Mutations in a minibinder against a betaproteobacterial DUF7673 domain-containing protein

The starting design is a 78-residue helical minibinder that lies with its first two helices against the DUF7673 protein. All structures and binding outcomes here are computed, and none has been measured.

Target: MDRERTEAHRQLPAIRAAGVEALKRLLAVAQGNSGQCRYVAGFLLGLYNGDRFKVDLTDFRCLDRKIFLDCIAVLAMDYQPEKEVHCYFDDGGKIWEQLARDWNIPDYSLAKTGDQ

Starting design: DKKEKKEKKFIKKLQDFFDQFVKLLKNGKLGKNDEDFEIESYLLEKMAEIALKNFKKDSKNYKIAKKIFKNLYKIKKS

Structure prediction before any mutation:
Amino acid sequence: MDRERTEAHRQLPAIRAAGVEALKRLLAVAQGNSGQCRYVAGFLLGLYNGDRFKVDLTDFRCLDRKIFLDCIAVLAMDYQPEKEVHCYFDDGGKIWEQLARDWNIPDYSLAKTGDQ
Amino acid sequence: DKKEKKEKKFIKKLQDFFDQFVKLLKNGKLGKNDEDFEIESYLLEKMAEIALKNFKKDSKNYKIAKKIFKNLYKIKKS
Repeated sequence: MDRERTEAHRQLPAIRAAGVEALKRLLAVAQGNSGQCRYVAGFLLGLYNGDRFKVDLTDFRCLDRKIFLDCIAVLAMDYQPEKEVHCYFDDGGKIWEQLARDWNIPDYSLAKTGDQ
Repeated sequence: DKKEKKEKKFIKKLQDFFDQFVKLLKNGKLGKNDEDFEIESYLLEKMAEIALKNFKKDSKNYKIAKKIFKNLYKIKKS
């Protein structure tokens, strides 16, 4: 019996809507100046490109509960093939790359090239 | 397939987080009575549930999520 998949499919429009609103809130946090903003930026970058930007499990310890629950709402949405997270925003790719620079988030594609 | 590629990325994140969780427990850097245990186990549980509710039943990625969910349950009970 596939009752849970049927229920999940029925809830998908609501999950997407909640996920988009949570994503907007998280981006606003990531562009802020508080201590948890860096961890939110790291989370968003990990969704954007998980090979370049790694998220540590322990980063979630550092988030207010409201922000943590927003991360879960985005995860529920993000597994879907509709859009990548940055595609919900005009110039999203530039916004995400700026987050990486602003917070000096390690980019693991650069580590393989070594130094210069 | 675009959907399967997204599911593969999601399960890779889940597996990585679960491996980190187990390592922290094994190294003594996380105790089962810690608030951090609750936070991290809740995240893992929710990610596994997302996969079990939405991935094709008995697919490779579904089976990975199911194994993680079962292992997490055993850890929480022990």

Binder Phe17, Phe21, Ile39, Tyr42 and Leu43 cover a hydrophobic patch formed by target Val55, Leu57, Phe60, Phe68 and Ile72. On one side, binder Asp36 and Glu40 pair with target Arg61. On the other, binder Phe10, Ile50, Asn54 and Phe55 surround target Tyr79. Each candidate is built from the reference, the best design so far, and compared with it. Mutated residues are the binder's, and their contact partners are the target's.

1. N54L replaces the helix 2 asparagine that packs against Tyr79 and hydrogen-bonds to it. The predicted result is a large regression from the reference. No reliable binding pose emerges, possibly because leucine cannot supply the hydrogen bond.

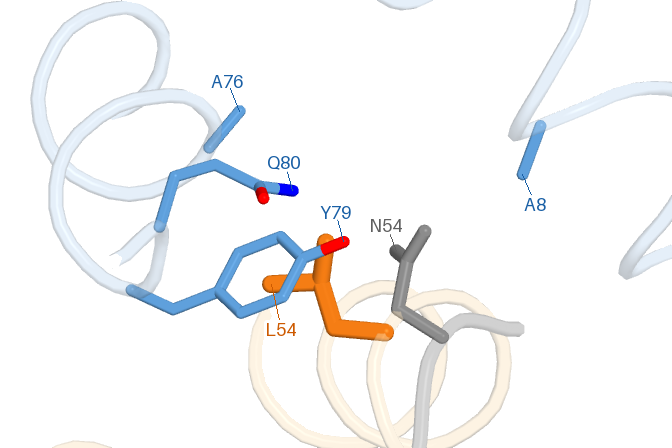
N54L laid onto the reference pose near target Ala76, Tyr79 and Gln80, with the old side chain gray, the new one orange and target residues blue. Each close-up shows one of several predicted models, with close polar atoms joined by dashes; the discussion ignores those that don't recur across predictions.

2. K6R/L30I/I50A alters Lys6, which forms salt bridges with Asp78 and Glu84; Leu30, which grazes Arg61; and Ile50, which rests on Ala76 and Tyr79. The model estimates that binding is greatly diminished and finds no convincing pose. Lost bulk at position 50 is a plausible cause, though it is not tested alone.

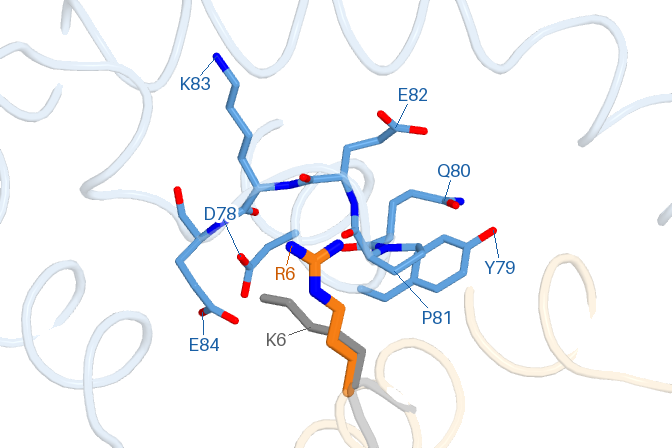
K6R laid onto the reference pose near target Asp78 and Glu84.

3. K12Q/K46Q/K57I removes three lysines: Lys12 pairs with Asp51, Lys46 lies on Ile72, and Lys57 brushes Arg5. Predicted affinity falls steeply, and the binder's placement becomes uncertain. The lost salt bridge or reduced positive charge may contribute.

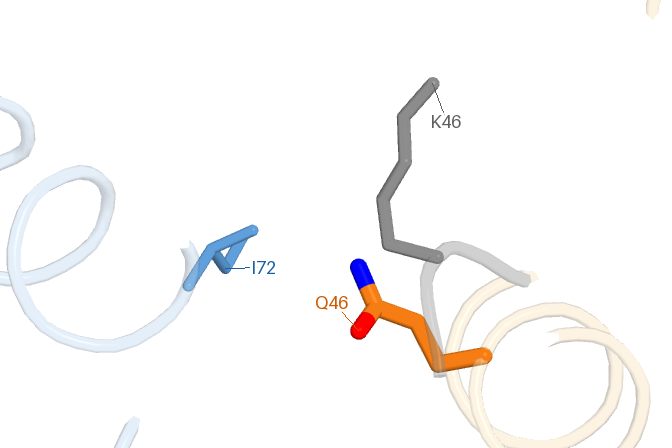
K46Q laid onto the reference pose near target Ile72.

4. L43I/M47K/F55Y changes Leu43 on Phe60 and Phe68, Met47 on Leu75, and Phe55 on Tyr79. The combination is a large loss for predicted binding, with no dependable pose. A charge placed against Leu75 could be costly, as could a β-branched residue in the central patch.

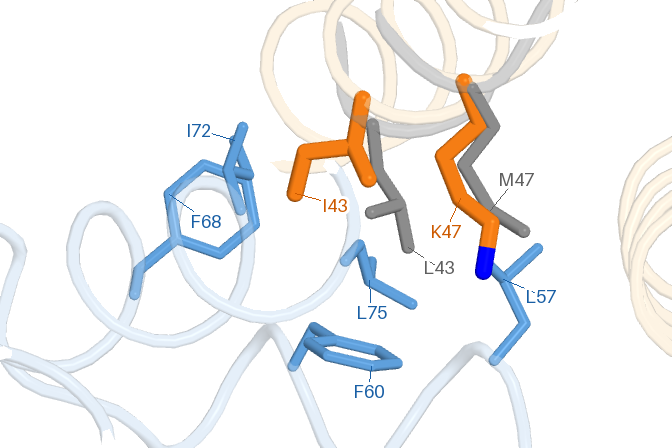
L43I and M47K laid onto the reference pose near target Phe60, Phe68 and Leu75.

5. K29P/E40G/K46R involves Lys29, at the fringe of Arg61; Glu40, which packs on Leu57 and Arg61 and forms a salt bridge with the latter; and Lys46, on Ile72. The candidate is predicted to fall far behind the reference and has no credible pose. Glycine removes side-chain packing and tends to destabilize helices, but the other mutations may share the blame.

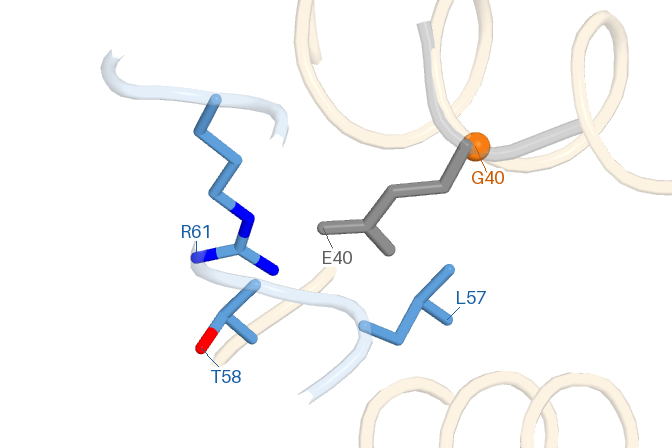
E40G laid onto the reference pose near target Leu57 and Arg61.

6. E40L substitutes the same glutamate, beside Leu57 and Arg61, on its own. The model estimates that it boosts binding, and the candidate becomes the reference. Leu40 keeps both packing partners without the salt bridge, while binder Ile39 loses touch with target Phe60. Leucine probably suits Leu57 and the aliphatic stem of Arg61 better than a carboxylate does.

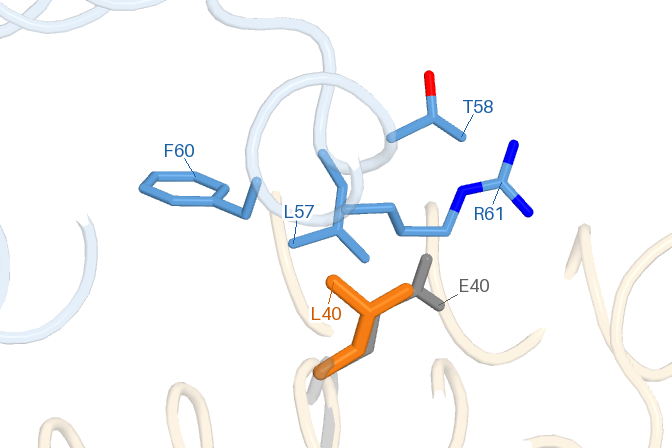
E40L near target Leu57, Phe60 and Arg61.

7. N54L, now in the E40L background, again replaces the asparagine bonded to Tyr79. Predicted affinity falls. Leu54 packs against Ala8, His9, Leu12 and Tyr79 and makes a backbone hydrogen bond to His9, while binder Leu52 makes one to target Arg5. These additions apparently do not offset the lost polar contact with Tyr79.

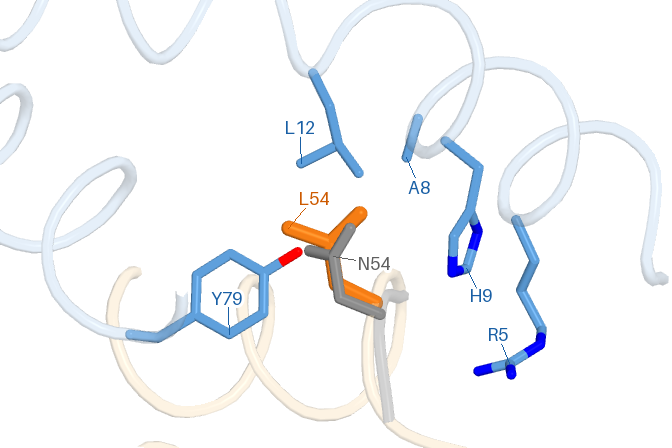
N54L near target Ala8, His9, Leu12 and Tyr79.

8. E7K reverses the charge of a helix 1 residue that only skims Tyr79. It is a large loss for computed binding. Lys7 remains just as peripheral, but binder Lys6 loses its hydrogen bond to the target Asp78 backbone and its packing on Tyr79. Another positive charge may unsettle this lysine-rich stretch, although the contacts hardly explain so large a drop.

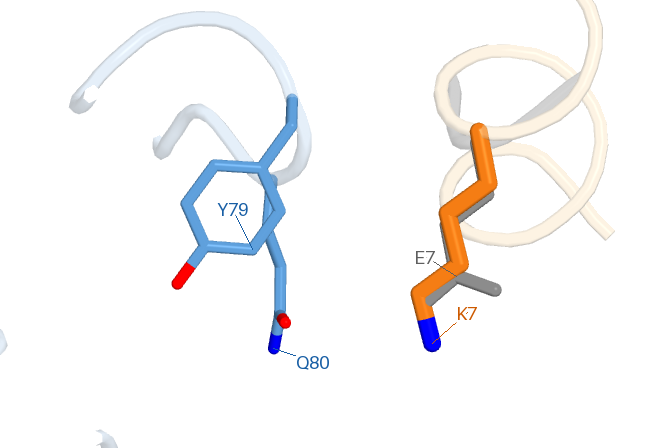
E7K near target Tyr79 and Gln80.

9. K13V/L24F/K53Y changes Lys13, which packs on Leu47 and pairs with Asp78; Leu24, on Thr58; and Lys53, marginally near Arg5 and Ala8. The prediction is a severe regression, with no trustworthy pose. Valine gives up the reach and charge of Lys13, and the two new rings may crowd their surroundings.

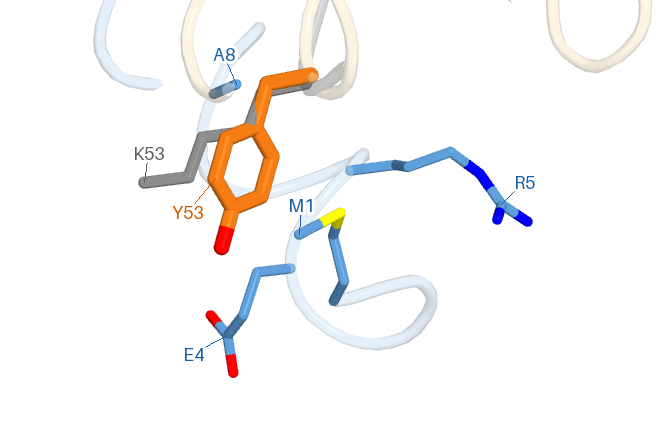
K53Y near target Arg5 and Ala8.

10. E7Q/F10Y/F55Q alters three neighbors of Tyr79: Glu7 grazes it, Phe10 packs on it and on Leu75, and Phe55 leans against it. The model estimates stronger binding, and all three mutations join E40L in the reference. Gln7 hydrogen-bonds to the Tyr79 backbone, Gln55 also bonds to Tyr79, and Tyr10 preserves the aromatic packing. Binder Ala51 now touches Tyr79 too, while binder Lys6 loses its backbone bond to Asp78. Combining polar and nonpolar contacts likely suits this tyrosine, but no single mutation can be credited.

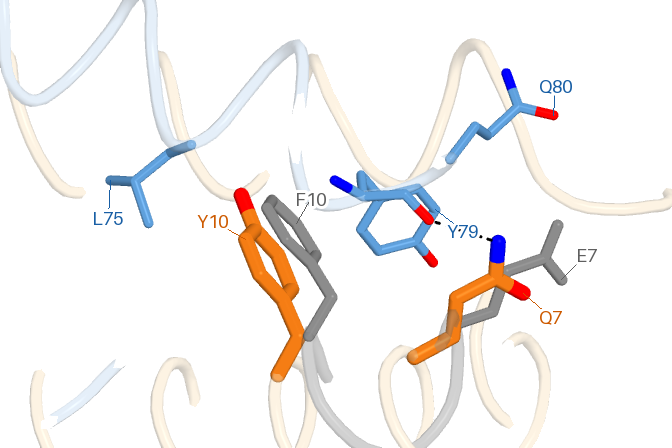
F10Y and E7Q near target Leu75, Tyr79 and Gln80.

11. N54L is applied to this reference, in which Asn54 packs on Tyr79 and Gln80 and hydrogen-bonds to Gln80. Predicted affinity drops sharply, and no pose is well supported. The amide again seems useful, although its partner has changed.

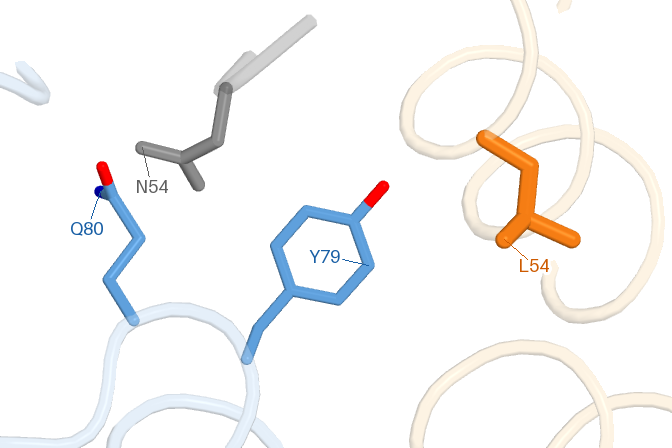
N54L laid onto the reference pose near target Tyr79 and Gln80.

12. L44N replaces a helix 2 leucine in slight contact with Leu57. It is a major loss for modelled binding. Asn44 makes no lasting target contact, and binder Gln7, Phe17 and Ile50 lose contacts with target Tyr79, Asp56 and Leu75, respectively. Such scattered effects suggest that Leu44 supports the binder's own fold.

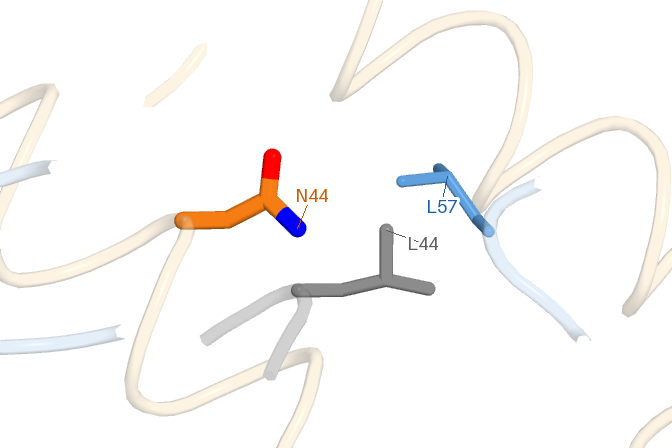
L44N near target Leu57.

13. K5R/I50V/N54L changes Lys5, which has no persistent partner; Ile50, on Leu75, Ala76 and Tyr79; and Asn54, bonded to Gln80. The candidate is computed to be far weaker than the reference and lacks a reliable pose. N54L alone does the same in this background, so the cost of the smaller valine is unknown.

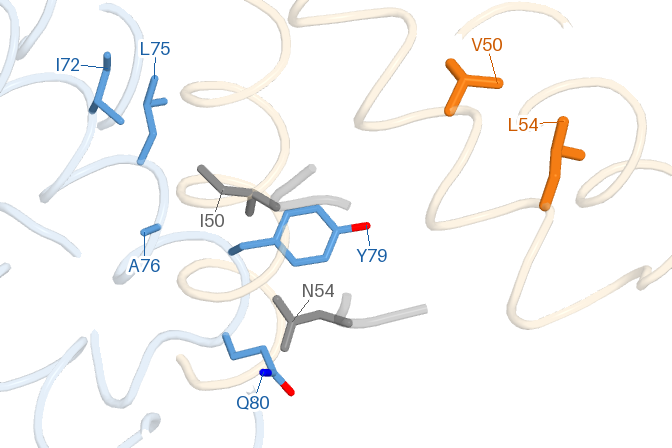
I50V and N54L laid onto the reference pose near target Leu75, Ala76, Tyr79 and Gln80.

14. L40A shortens the leucine lying against Leu57 and Arg61. The model estimates much weaker binding and cannot place the binder with confidence. Alanine is nonpolar and favors helices, so the position probably also needs enough bulk to reach its partners.

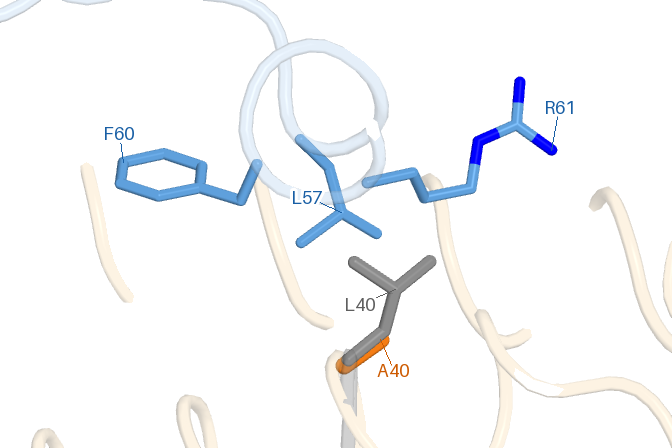
L40A laid onto the reference pose near target Leu57, Phe60 and Arg61.

15. Y62L replaces a helix 3 tyrosine that makes no regular contact with the target. Predicted affinity falls a long way, and no convincing pose remains. Interface contacts do not explain this; the ring may help hold the binder's helices together.

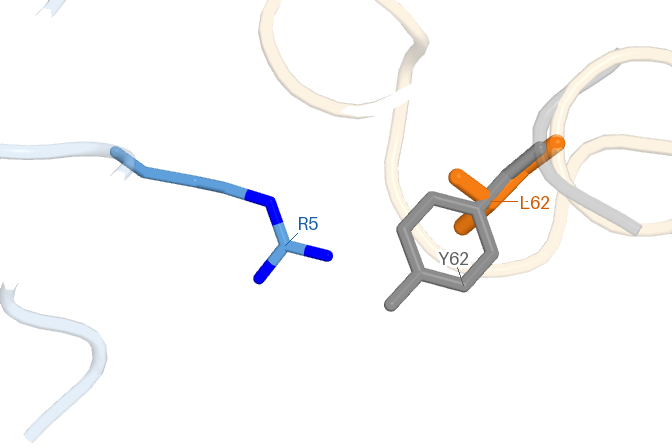
Y62L laid onto the reference pose, with target Arg5.

16. K6Y/N54L/D58E alters Lys6, paired with Asp78 and Glu84; Asn54, bonded to Gln80; and Asp58, a loop residue without a steady partner. The set is predicted to be roughly binding-neutral, so the reference stands. Tyr6 packs on Pro81, Lys83 and Glu84 and hydrogen-bonds to the Glu84 backbone. Leu54 packs on Ala8, His9 and Tyr79, with backbone bonds to Arg5 and His9, while Glu58 stays unengaged. The contacts of Tyr6 may compensate for N54L, though K6Y is not isolated.

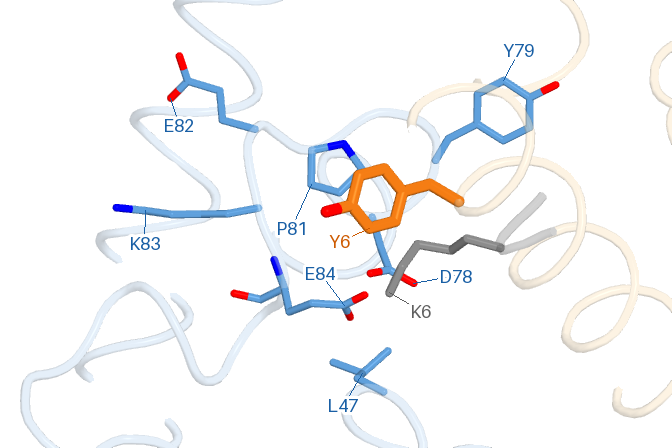
K6Y near target Asp78, Pro81, Lys83 and Glu84.

17. F17P replaces the helix 1 ring that spans Val55, Asp56, Leu57 and Phe60. The prediction is a large regression, without a credible pose. Proline likely both vacates the hydrophobic patch and disrupts the helix.

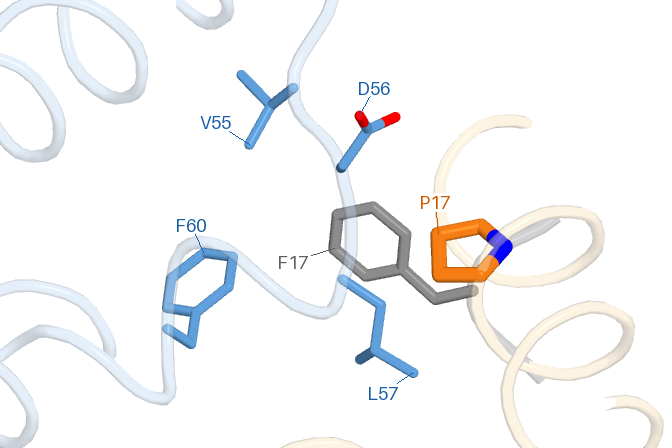
F17P laid onto the reference pose near target Val55, Asp56, Leu57 and Phe60.

The best design is candidate 10, carrying E7Q/F10Y/E40L/F55Q. It is predicted to bind far better than the start, with a confidently modelled interface.

Final design: DKKEKKQKKYIKKLQDFFDQFVKLLKNGKLGKNDEDFEILSYLLEKMAEIALKNQKKDSKNYKIAKKIFKNLYKIKKS

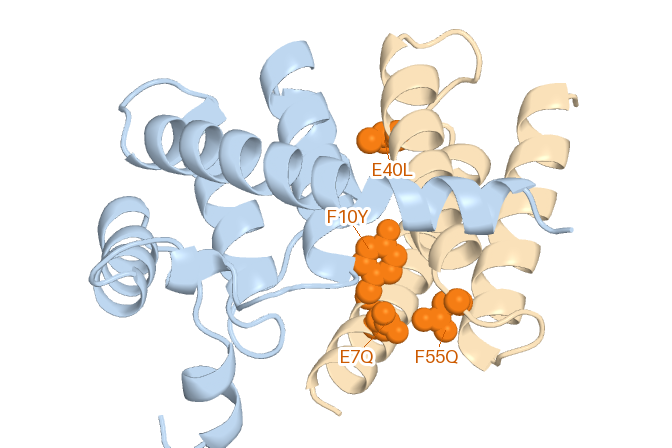
The final complex, with the target pale blue, the binder pale orange and the side chains that differ from the start as orange spheres.

The predictions favor a binder that covers the target's hydrophobic patch and surrounds its Tyr79. On the patch, they favor large nonpolar side chains: binder Phe17 over target Val55, Leu57 and Phe60, and leucine at position 40, rather than glutamate or alanine, against Leu57 and Arg61. Binder Leu43, Met47 and Ile50 extend this cover to target Leu75, although they are tested only in combinations. Around target Tyr79 and Gln80, the favored arrangement is an aromatic ring at binder position 10 with hydrogen-bonding amides at 7, 54 and 55. Binder Lys6 and Asp36 add salt bridges at the edges.

The predictions argue against proline at binder position 17, lysine at 7, and leucine at 54 without compensating changes. They also favor keeping binder Leu44 and Tyr62, which make little or no contact with the target but may maintain the fold that presents the interface.